# An antibody Fv against NAD kinase

The binder covered a mixed surface on NAD kinase (nadK) from Syntrophomonas wolfei subsp. wolfei, where the end of a helix runs through an acidic loop into a strand with hydrophobic neighbours. All structures and binding outcomes described here came from computation, and none was measured.

Target sequence: MKIILVNNRFKENTEKKAQEIAGQLSALNVEVIIDNGLDEPYAGTVDFIMVLGGDGTMLRAARRYGQRAIPVLGVNMGTVGFLSNIEINELAEYLPLILREEYSLEARMMLEVAVFQQQSLLTRVFCLNELLLRSNSPRMLSFALEISGQKLEPYRGDGLIVSTTTGSTAYSLSAGGPIADPQLDAFIVTPVASHIINKRPLVVSPEREISLHLLEEREAIIGIDGQIKMDFGAENRVLIKRAPHPLLMVNLKAKPFFTSIDRSLQRQ

Starting Fv: VH: QVQLVQSGAEVKKPGSSVKVSCKASGGTFSSYAIHWVRQAPGQGLEWMGVIIPILGTADYNQRFKGRVTITADESTSTAYMELSSLRSEDTAVYYCARGHTYKTSHGYFDYWGQGTLVTVSS VL: DIVMTQTPLSLSVTPGQPASISCRSSQSLLHSIGFNYLHWYLQKPGQSPQLLIYLGSNRASGVPDRFSGSGSGTDFTLKISRVEAEDVGVYYCMQALQTPLTFGQGTKLEIK

This is the structural model for those sequences.
Amino acid sequence: MKIILVNNRFKENTEKKAQEIAGQLSALNVEVIIDNGLDEPYAGTVDFIMVLGGDGTMLRAARRYGQRAIPVLGVNMGTVGFLSNIEINELAEYLPLILREEYSLEARMMLEVAVFQQQSLLTRVFCLNELLLRSNSPRMLSFALEISGQKLEPYRGDGLIVSTTTGSTAYSLSAGGPIADPQLDAFIVTPVASHIINKRPLVVSPEREISLHLLEEREAIIGIDGQIKMDFGAENRVLIKRAPHPLLMVNLKAKPFFTSIDRSLQRQ
Amino acid sequence: QVQLVQSGAEVKKPGSSVKVSCKASGGTFSSYAIHWVRQAPGQGLEWMGVIIPILGTADYNQRFKGRVTITADESTSTAYMELSSLRSEDTAVYYCARGHTYKTSHGYFDYWGQGTLVTVSS
Amino acid sequence: DIVMTQTPLSLSVTPGQPASISCRSSQSLLHSIGFNYLHWYLQKPGQSPQLLIYLGSNRASGVPDRFSGSGSGTDFTLKISRVEAEDVGVYYCMQALQTPLTFGQGTKLEIK
Repeated sequence: MKIILVNNRFKENTEKKAQEIAGQLSALNVEVIIDNGLDEPYAGTVDFIMVLGGDGTMLRAARRYGQRAIPVLGVNMGTVGFLSNIEINELAEYLPLILREEYSLEARMMLEVAVFQQQSLLTRVFCLNELLLRSNSPRMLSFALEISGQKLEPYRGDGLIVSTTTGSTAYSLSAGGPIADPQLDAFIVTPVASHIINKRPLVVSPEREISLHLLEEREAIIGIDGQIKMDFGAENRVLIKRAPHPLLMVNLKAKPFFTSIDRSLQRQ
Repeated sequence: QVQLVQSGAEVKKPGSSVKVSCKASGGTFSSYAIHWVRQAPGQGLEWMGVIIPILGTADYNQRFKGRVTITADESTSTAYMELSSLRSEDTAVYYCARGHTYKTSHGYFDYWGQGTLVTVSS
Repeated sequence: DIVMTQTPLSLSVTPGQPASISCRSSQSLLHSIGFNYLHWYLQKPGQSPQLLIYLGSNRASGVPDRFSGSGSGTDFTLKISRVEAEDVGVYYCMQALQTPLTFGQGTKLEIK
């Protein structure tokens, strides 16, 4: 059995705890690969991913490994978010169930984001929470949104968020989008500081394709999960689709989404 | 509580096909492997294959190569087994069973359907 | 394919007496992490099979403690410490180490 142990090297306790857990797993004949974010993602076959940290560390694991159909367990290291399932002090209790494969999985929709320059693909990335298009200057953007080839009236404002239902409690929420049940598959399209009063958030079928491009020359940025950014200009276009594979989140402990919303939002 | 309910008994002619359904209720469907096992009259149990709905993957016993197809519909929490080119020796009770894991192997079957009798006679 | 061999194929037991069923695999079922991927089922007359023992020795939920499983590698044993009338049926071992999953021939338990 081979496990990837994902941590955040900028938090000293997570690095030390990761080594301690790796030692415990190795004593049980489990091979452990530590991913602290410095190296390229591990490319070999693995059975399970354990994420030590908060939602940010889970987002990185999802981008790196979410398309590989590997179970991912969120282990909270202090600040409870939306993506952890168990606490670090509970890991020893649940470890036998992990090794026996006695857990359930929950699928979480991901976005596939393809950025083009004219007709050429520049990059393809995946994300768990959202894509953000925003201005990189004091000036507003003027941009076009197309949904499965249907052109909406032009947008004008600071930008636009295209999020998953999992991302509905992240930046989309702060921009006025709804909280969505993460078990639903949908896009949530939320304007950021729109100059056009009647541009409301949209909930869109996951089978749609979403396209964005600028209508005038401006400096803009594409943000991915609040952690990756790319320059975006008038020569660029982005295409957003449901990713081929969902993130497979491990459920060991019941964690009711609706009864925990206020607590989880307070901790973010 | 988990419950697996199968479609009713069928009588078929040699050379035809049969499609047996298995509807899950009372639990999560997509994250568990659904296995198919048959039992000819007075005989033991024979594993036919498995589907993992959340992965969309299936694996089959080579003994049935090309004749068995296992599918799942997550929207209805239903798995299906289709056996084609039926022979008289395919007369059996066909069971669906839930594995405790999402893998094609390692699983123990903690829940079983009631069984579906398929009779193949001319 | 992994071949599973059960002995005896038939067993007649006086109520209150012990029973023992053997299961042998053609190769080891022991995984490197220490688990044996060997499971036991009981099929009562006219019923679907039901899980008794998983991973060689763990009793399934609701299974009486008179049932126990033991063994490792290639040799496994199911024991019933005191047979009761409700224990009548056919007992199957199954390997789950690798596909195709394979069953033993079955052991029919009857009451004298």

Residues are numbered sequentially along each chain, not by an antibody scheme.

## Heavy-chain loops at the strand and acidic loop

Following heavy-chain G56->D and Y102->W, the binder was predicted to bind about as tightly as the starting design, which was kept. Position 56, in CDR-H2, made no lasting contact as either residue. In CDR-H3, tryptophan lay against target P71, Y103 and L105 just as tyrosine had, so the larger ring found no new partner. Heavy-chain K103 lost its salt bridge to target D47.

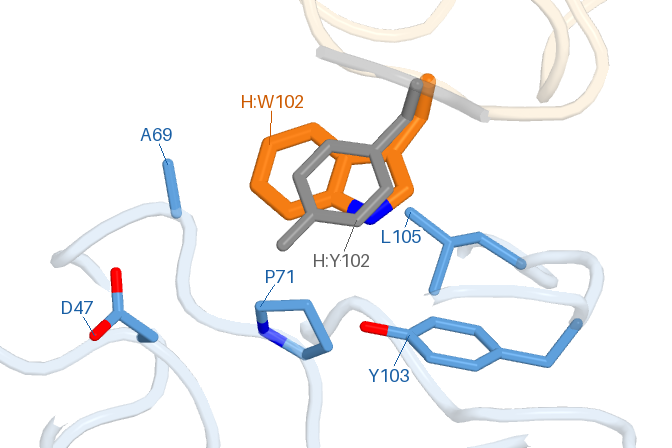
Heavy-chain Y102->W, with the old side chain gray, the new one orange, and target D47, A69, P71, Y103 and L105 blue. Throughout, dashed lines are the polar contacts of just the one model drawn; the text goes by what most predictions agree on, which may be fewer bonds.

Introduced into the starting design, heavy-chain S31->N and Y102->W produced a loss in predicted binding. Asparagine kept serine's packing and backbone hydrogen bond with target L105 and also reached S104. Tryptophan, however, lost touch with target Y103, and the salt bridge from heavy-chain K103 to target D47 was again absent. Those losses may have outweighed the added contact, though neither mutation was tested alone.

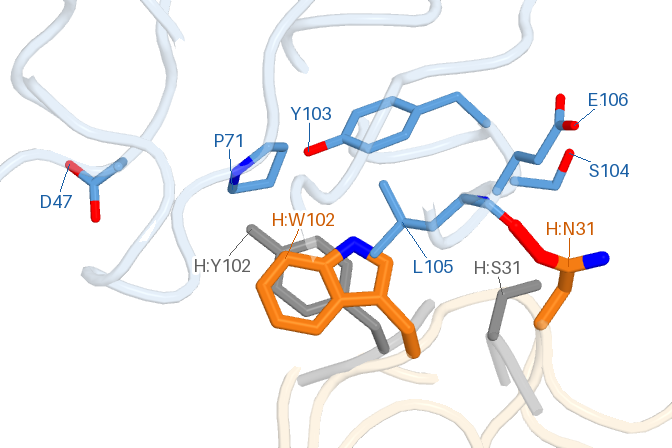
Heavy-chain S31->N and Y102->W with target D47, P71 and Y103 through E106.

With heavy-chain L55->M and Y102->W in place, the binder was expected to bind about as well as the starting design. Leucine had only grazed target A69 and L248, whereas the longer, flexible methionine settled against L248. Tryptophan retained tyrosine's partners and added a hydrogen bond to target Y103. The extra contacts brought no evident benefit, and the variant was set aside.

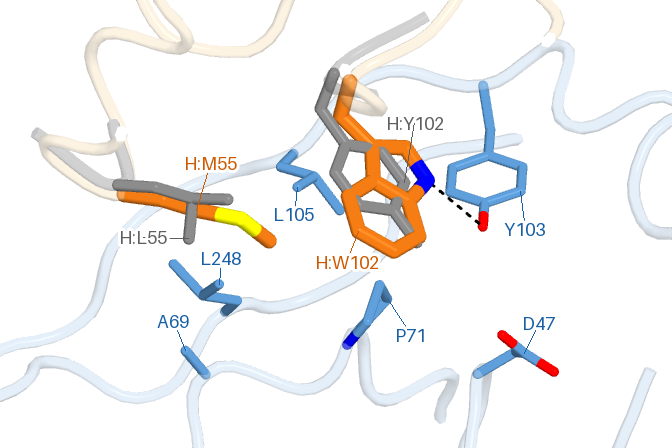
Heavy-chain L55->M and Y102->W near target A69, P71, Y103, L105 and L248.

The model suggested that heavy-chain Y102->W with H106->Q left affinity far lower than before. Histidine had formed a hydrogen bond with target E101 in the acidic loop. This variant could not be placed reliably on the target, so its new contacts were unknown. Since tryptophan had been tolerated in other pairings, suspicion fell on the loss of histidine, but its effect was not isolated.

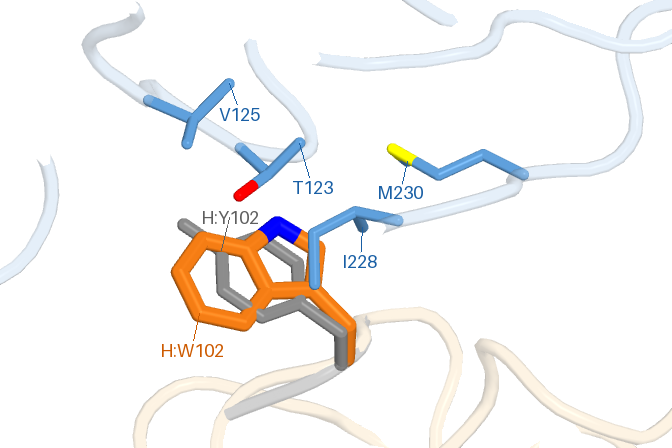
Heavy-chain Y102->W, with the old binder laid onto the new pose beside target T123, V125, I228 and M230.

## CDR-H2 and CDR-L1 at the rim

Following heavy-chain T57->K and light-chain H31->R, the binder was predicted to bind more tightly, and this variant became the best design so far. Heavy-chain position 57 had no persistent contact before or after, and light-chain position 31 only brushed target M1 as either residue. The contacts did not explain the gain. Added positive charge might have suited the acidic residues of this surface at a distance, but neither mutation could be credited separately.

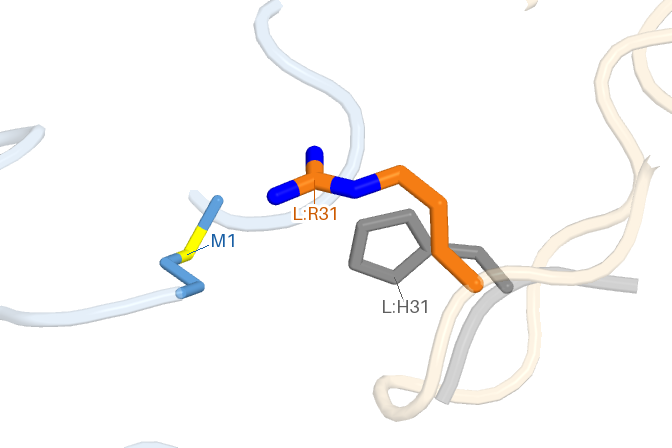
Light-chain H31->R beside target M1.

## CDR-L2 at the end of the helix

Introduced into the best design so far, light-chain L55->E produced a large loss in computed binding. Leucine had rested against target R100. Glutamate kept that contact and added a salt bridge, but it also brought a negative charge close to target E102.

Elsewhere, heavy-chain S31 and Y32 lost their packing on the target strand, and heavy-chain H100 lost its hydrogen bond to the target R100 backbone. New contacts from heavy-chain L55 to target L248 and from heavy-chain T101 to the target E101 backbone did not compensate. Charge repulsion and the cost of taking a carboxylate out of water may have outweighed the salt bridge.

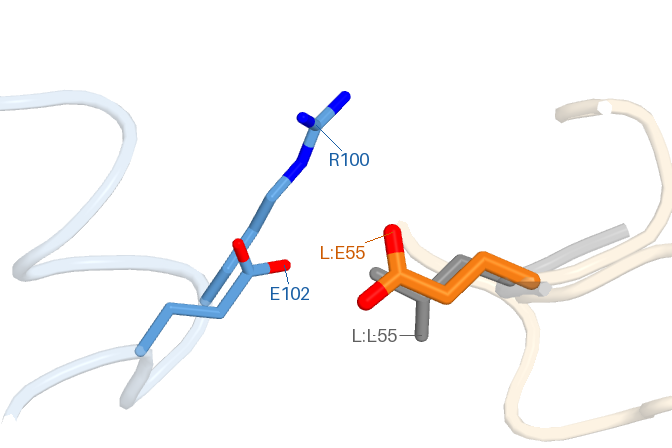
Light-chain L55->E with target R100 and E102.

With light-chain N58->D in place, the binder was expected to bind about as well as the best design so far, and the mutation was not kept. Asparagine had made no stable contact, while aspartate formed a salt bridge with target R100. Meanwhile heavy-chain S31 lost its packing against target S104 and its hydrogen bond to the L105 backbone, which may have offset the new charge pair.

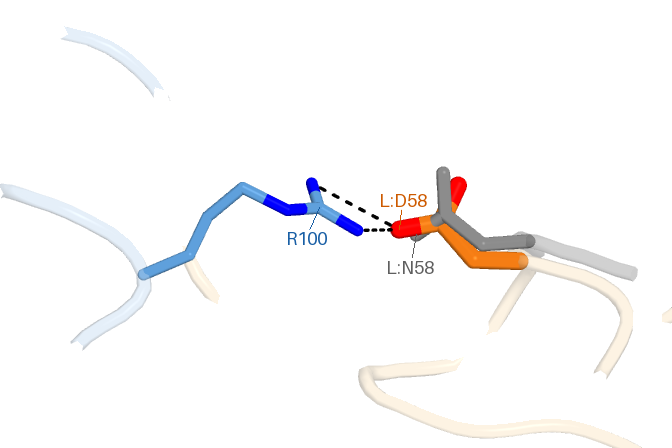
Light-chain N58->D beside target R100.

## CDR-H3 and the surrounding loops

The model suggested that heavy-chain K57->Y and Y102->W, together with the light-chain reversion R31->H, left affinity far below that of the best design so far. Position 57 still had no lasting contact, and histidine skimmed target M1 as arginine had. Tryptophan held target P71 and L105 but lost Y103, while heavy-chain L55 gained contact with target L248. Removing both recently added positive charges fitted the idea that they helped, although tryptophan could have shared the blame.

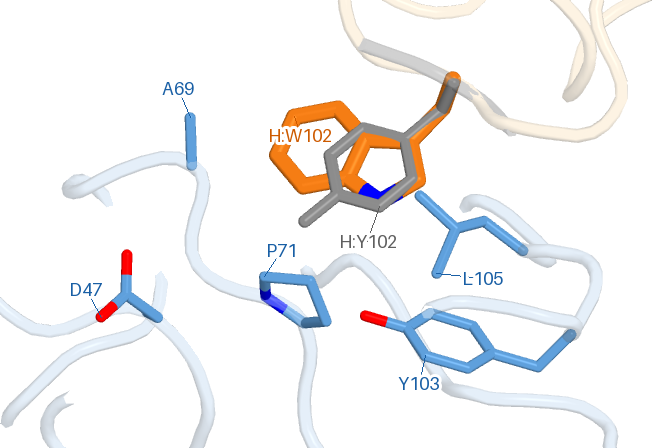
Heavy-chain Y102->W among target D47, A69, P71, Y103 and L105.

Introduced together, heavy-chain Y102->W and light-chain F35->L produced no net change in predicted binding and were not carried forward. Tryptophan kept tyrosine's partners. In CDR-L1, phenylalanine had covered target L99 and R100, while the smaller leucine reached only R100. Heavy-chain L55 and H106 gained packing against target L248 and E101 respectively, and heavy-chain S31 lost its hydrogen bond to the strand, so gains and losses may have cancelled.

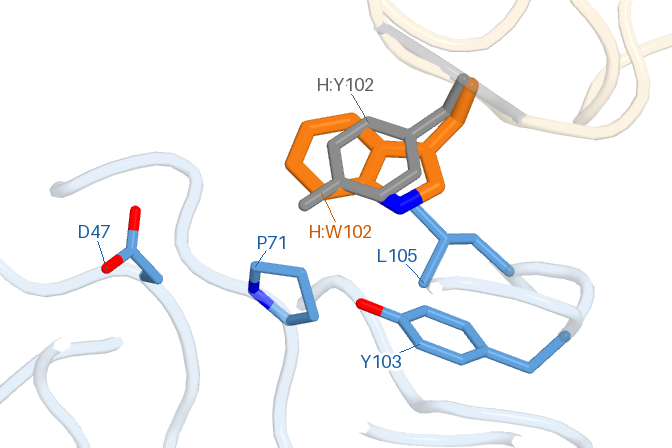
Heavy-chain Y102->W with target D47, P71, Y103 and L105.

## Light-chain loops around target R100 and N29

Following light-chain L55->F, the binder was predicted to bind slightly more tightly, and the mutation joined heavy-chain K57 and light-chain R31 in the best design so far. Both leucine and phenylalanine lay against target R100. An aromatic ring can offer arginine a broad, flat surface without placing a charge near target E102, which may explain the small gain.

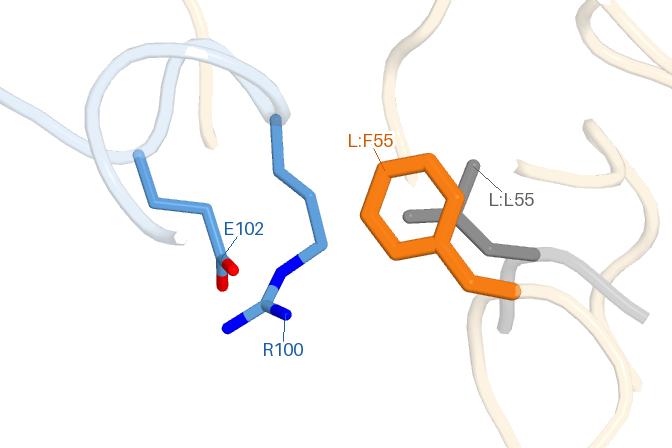
Light-chain L55->F with target R100 and E102.

Introduced into that design, heavy-chain Y102->W and the light-chain reversion F55->L produced a loss in modelled binding. Leucine still met target R100, but tryptophan lacked tyrosine's packing and hydrogen bond with target Y103. Heavy-chain S31 lost its hydrogen bond to the strand, and heavy-chain Y32 and K103 lost their links to target S104 and D47 respectively. Heavy-chain I54 and L55 gained contacts with target E106 and L248. Both mutations may have contributed to the decline.

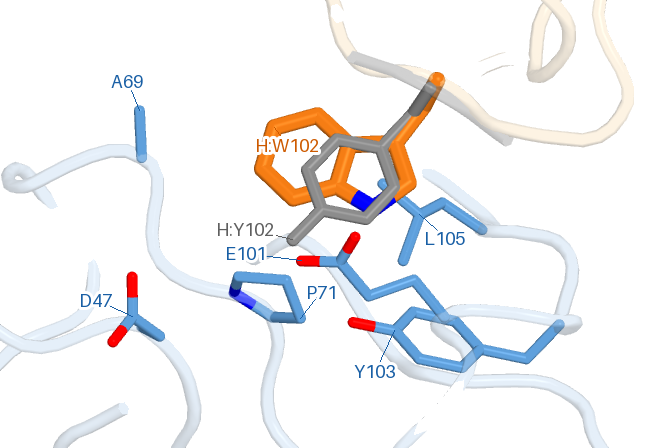
Heavy-chain Y102->W near target D47, P71, E101, Y103 and L105.

With light-chain S32->D in place, the binder was expected to bind about the same, and serine was retained. This CDR-L1 position formed a hydrogen bond to target N29 through its own backbone in both cases, which probably made the side chain less important. Heavy-chain I54 also picked up a contact with target E106.

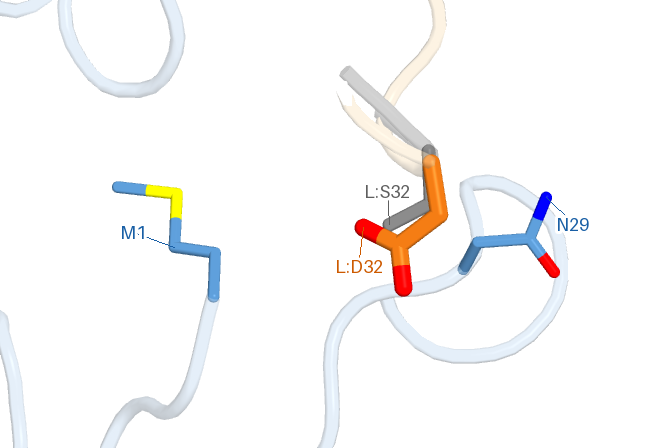
Light-chain S32->D beside target M1 and N29.

The model suggested that light-chain F35->L on its own left affinity slightly higher than before, and this variant became the best design so far. Leucine stayed against target R100 and gave up phenylalanine's contact with L99, so the contacts offered no clear reason for the gain. The earlier neutral variant with this mutation had also carried heavy-chain W102 and light-chain L55, and either could have masked a small benefit.

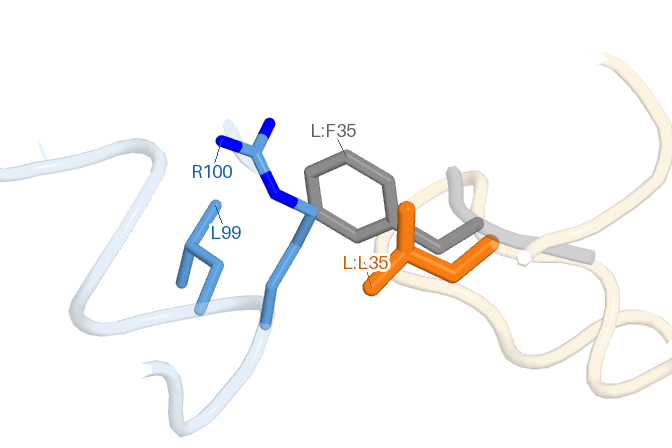
Light-chain F35->L with target L99 and R100.

Following light-chain F55->Q, the binder was predicted to bind far less tightly, so phenylalanine stayed. Glutamine made only glancing contact with target R100 and E102, where the ring had rested on R100. Heavy-chain S31 lost its hydrogen bond to the strand, and heavy-chain Y32 and H100 lost their packing on target S104 and E102, although CDR-H2 gained contacts with target E106 and L248. Because neutral glutamine fared badly, as glutamate had, the loss of a nonpolar side chain seemed a better common explanation than charge repulsion.

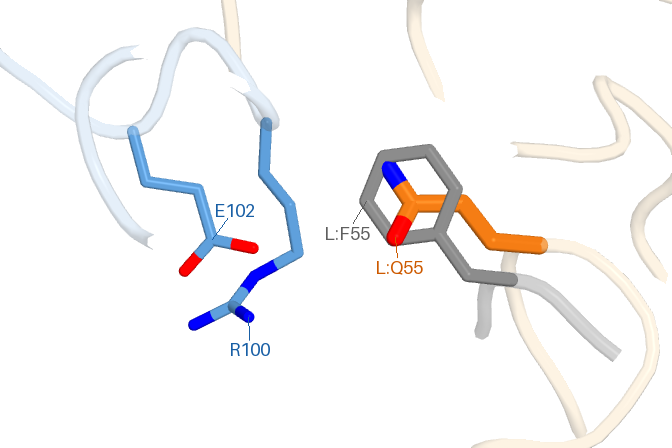
Light-chain F55->Q with target R100 and E102.

## The whole interface

The best design overall carried heavy-chain T57->K and light-chain H31->R, F35->L and L55->F. It was predicted to bind far better than the starting design, and its interface was modelled with confidence.

Final Fv: VH: QVQLVQSGAEVKKPGSSVKVSCKASGGTFSSYAIHWVRQAPGQGLEWMGVIIPILGKADYNQRFKGRVTITADESTSTAYMELSSLRSEDTAVYYCARGHTYKTSHGYFDYWGQGTLVTVSS VL: DIVMTQTPLSLSVTPGQPASISCRSSQSLLRSIGLNYLHWYLQKPGQSPQLLIYFGSNRASGVPDRFSGSGSGTDFTLKISRVEAEDVGVYYCMQALQTPLTFGQGTKLEIK

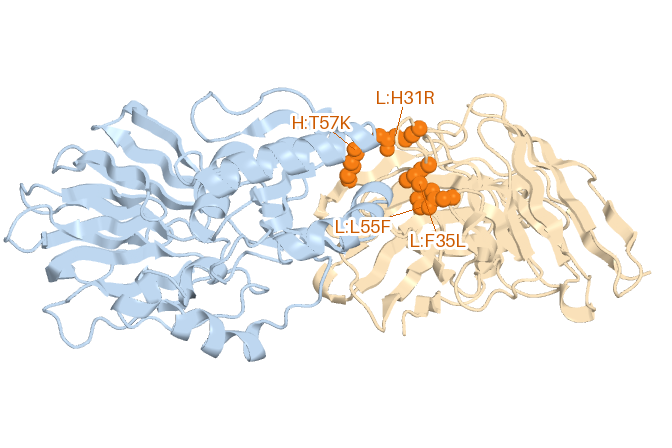
The whole final complex, with the target pale blue, the binder pale orange, and side chains that differ from the start as orange spheres.

The predictions favored keeping the heavy-chain core. Its S31 and Y32 lined the target strand, its hydrophobic I54 covered target L105, A107 and L248, and its Y102 sat against target P71, Y103 and L105. Heavy-chain H100, K103, H106 and Y108 supplied hydrogen bonds and salt bridges to target D47 and the stretch from R100 to E102. No variant with tryptophan at heavy-chain 102 improved predicted binding, and the one that also replaced H106 fared far worse.

Around target R100, the predictions favored nonpolar light-chain residues, with slight preferences for phenylalanine at 55 and leucine at 35. At the rim, they favored the basic pair of heavy-chain K57 and light-chain R31. New salt bridges to target R100 brought no computed gain, and the clearest thing to avoid was a polar or acidic side chain, such as glutamine or glutamate, at light-chain 55.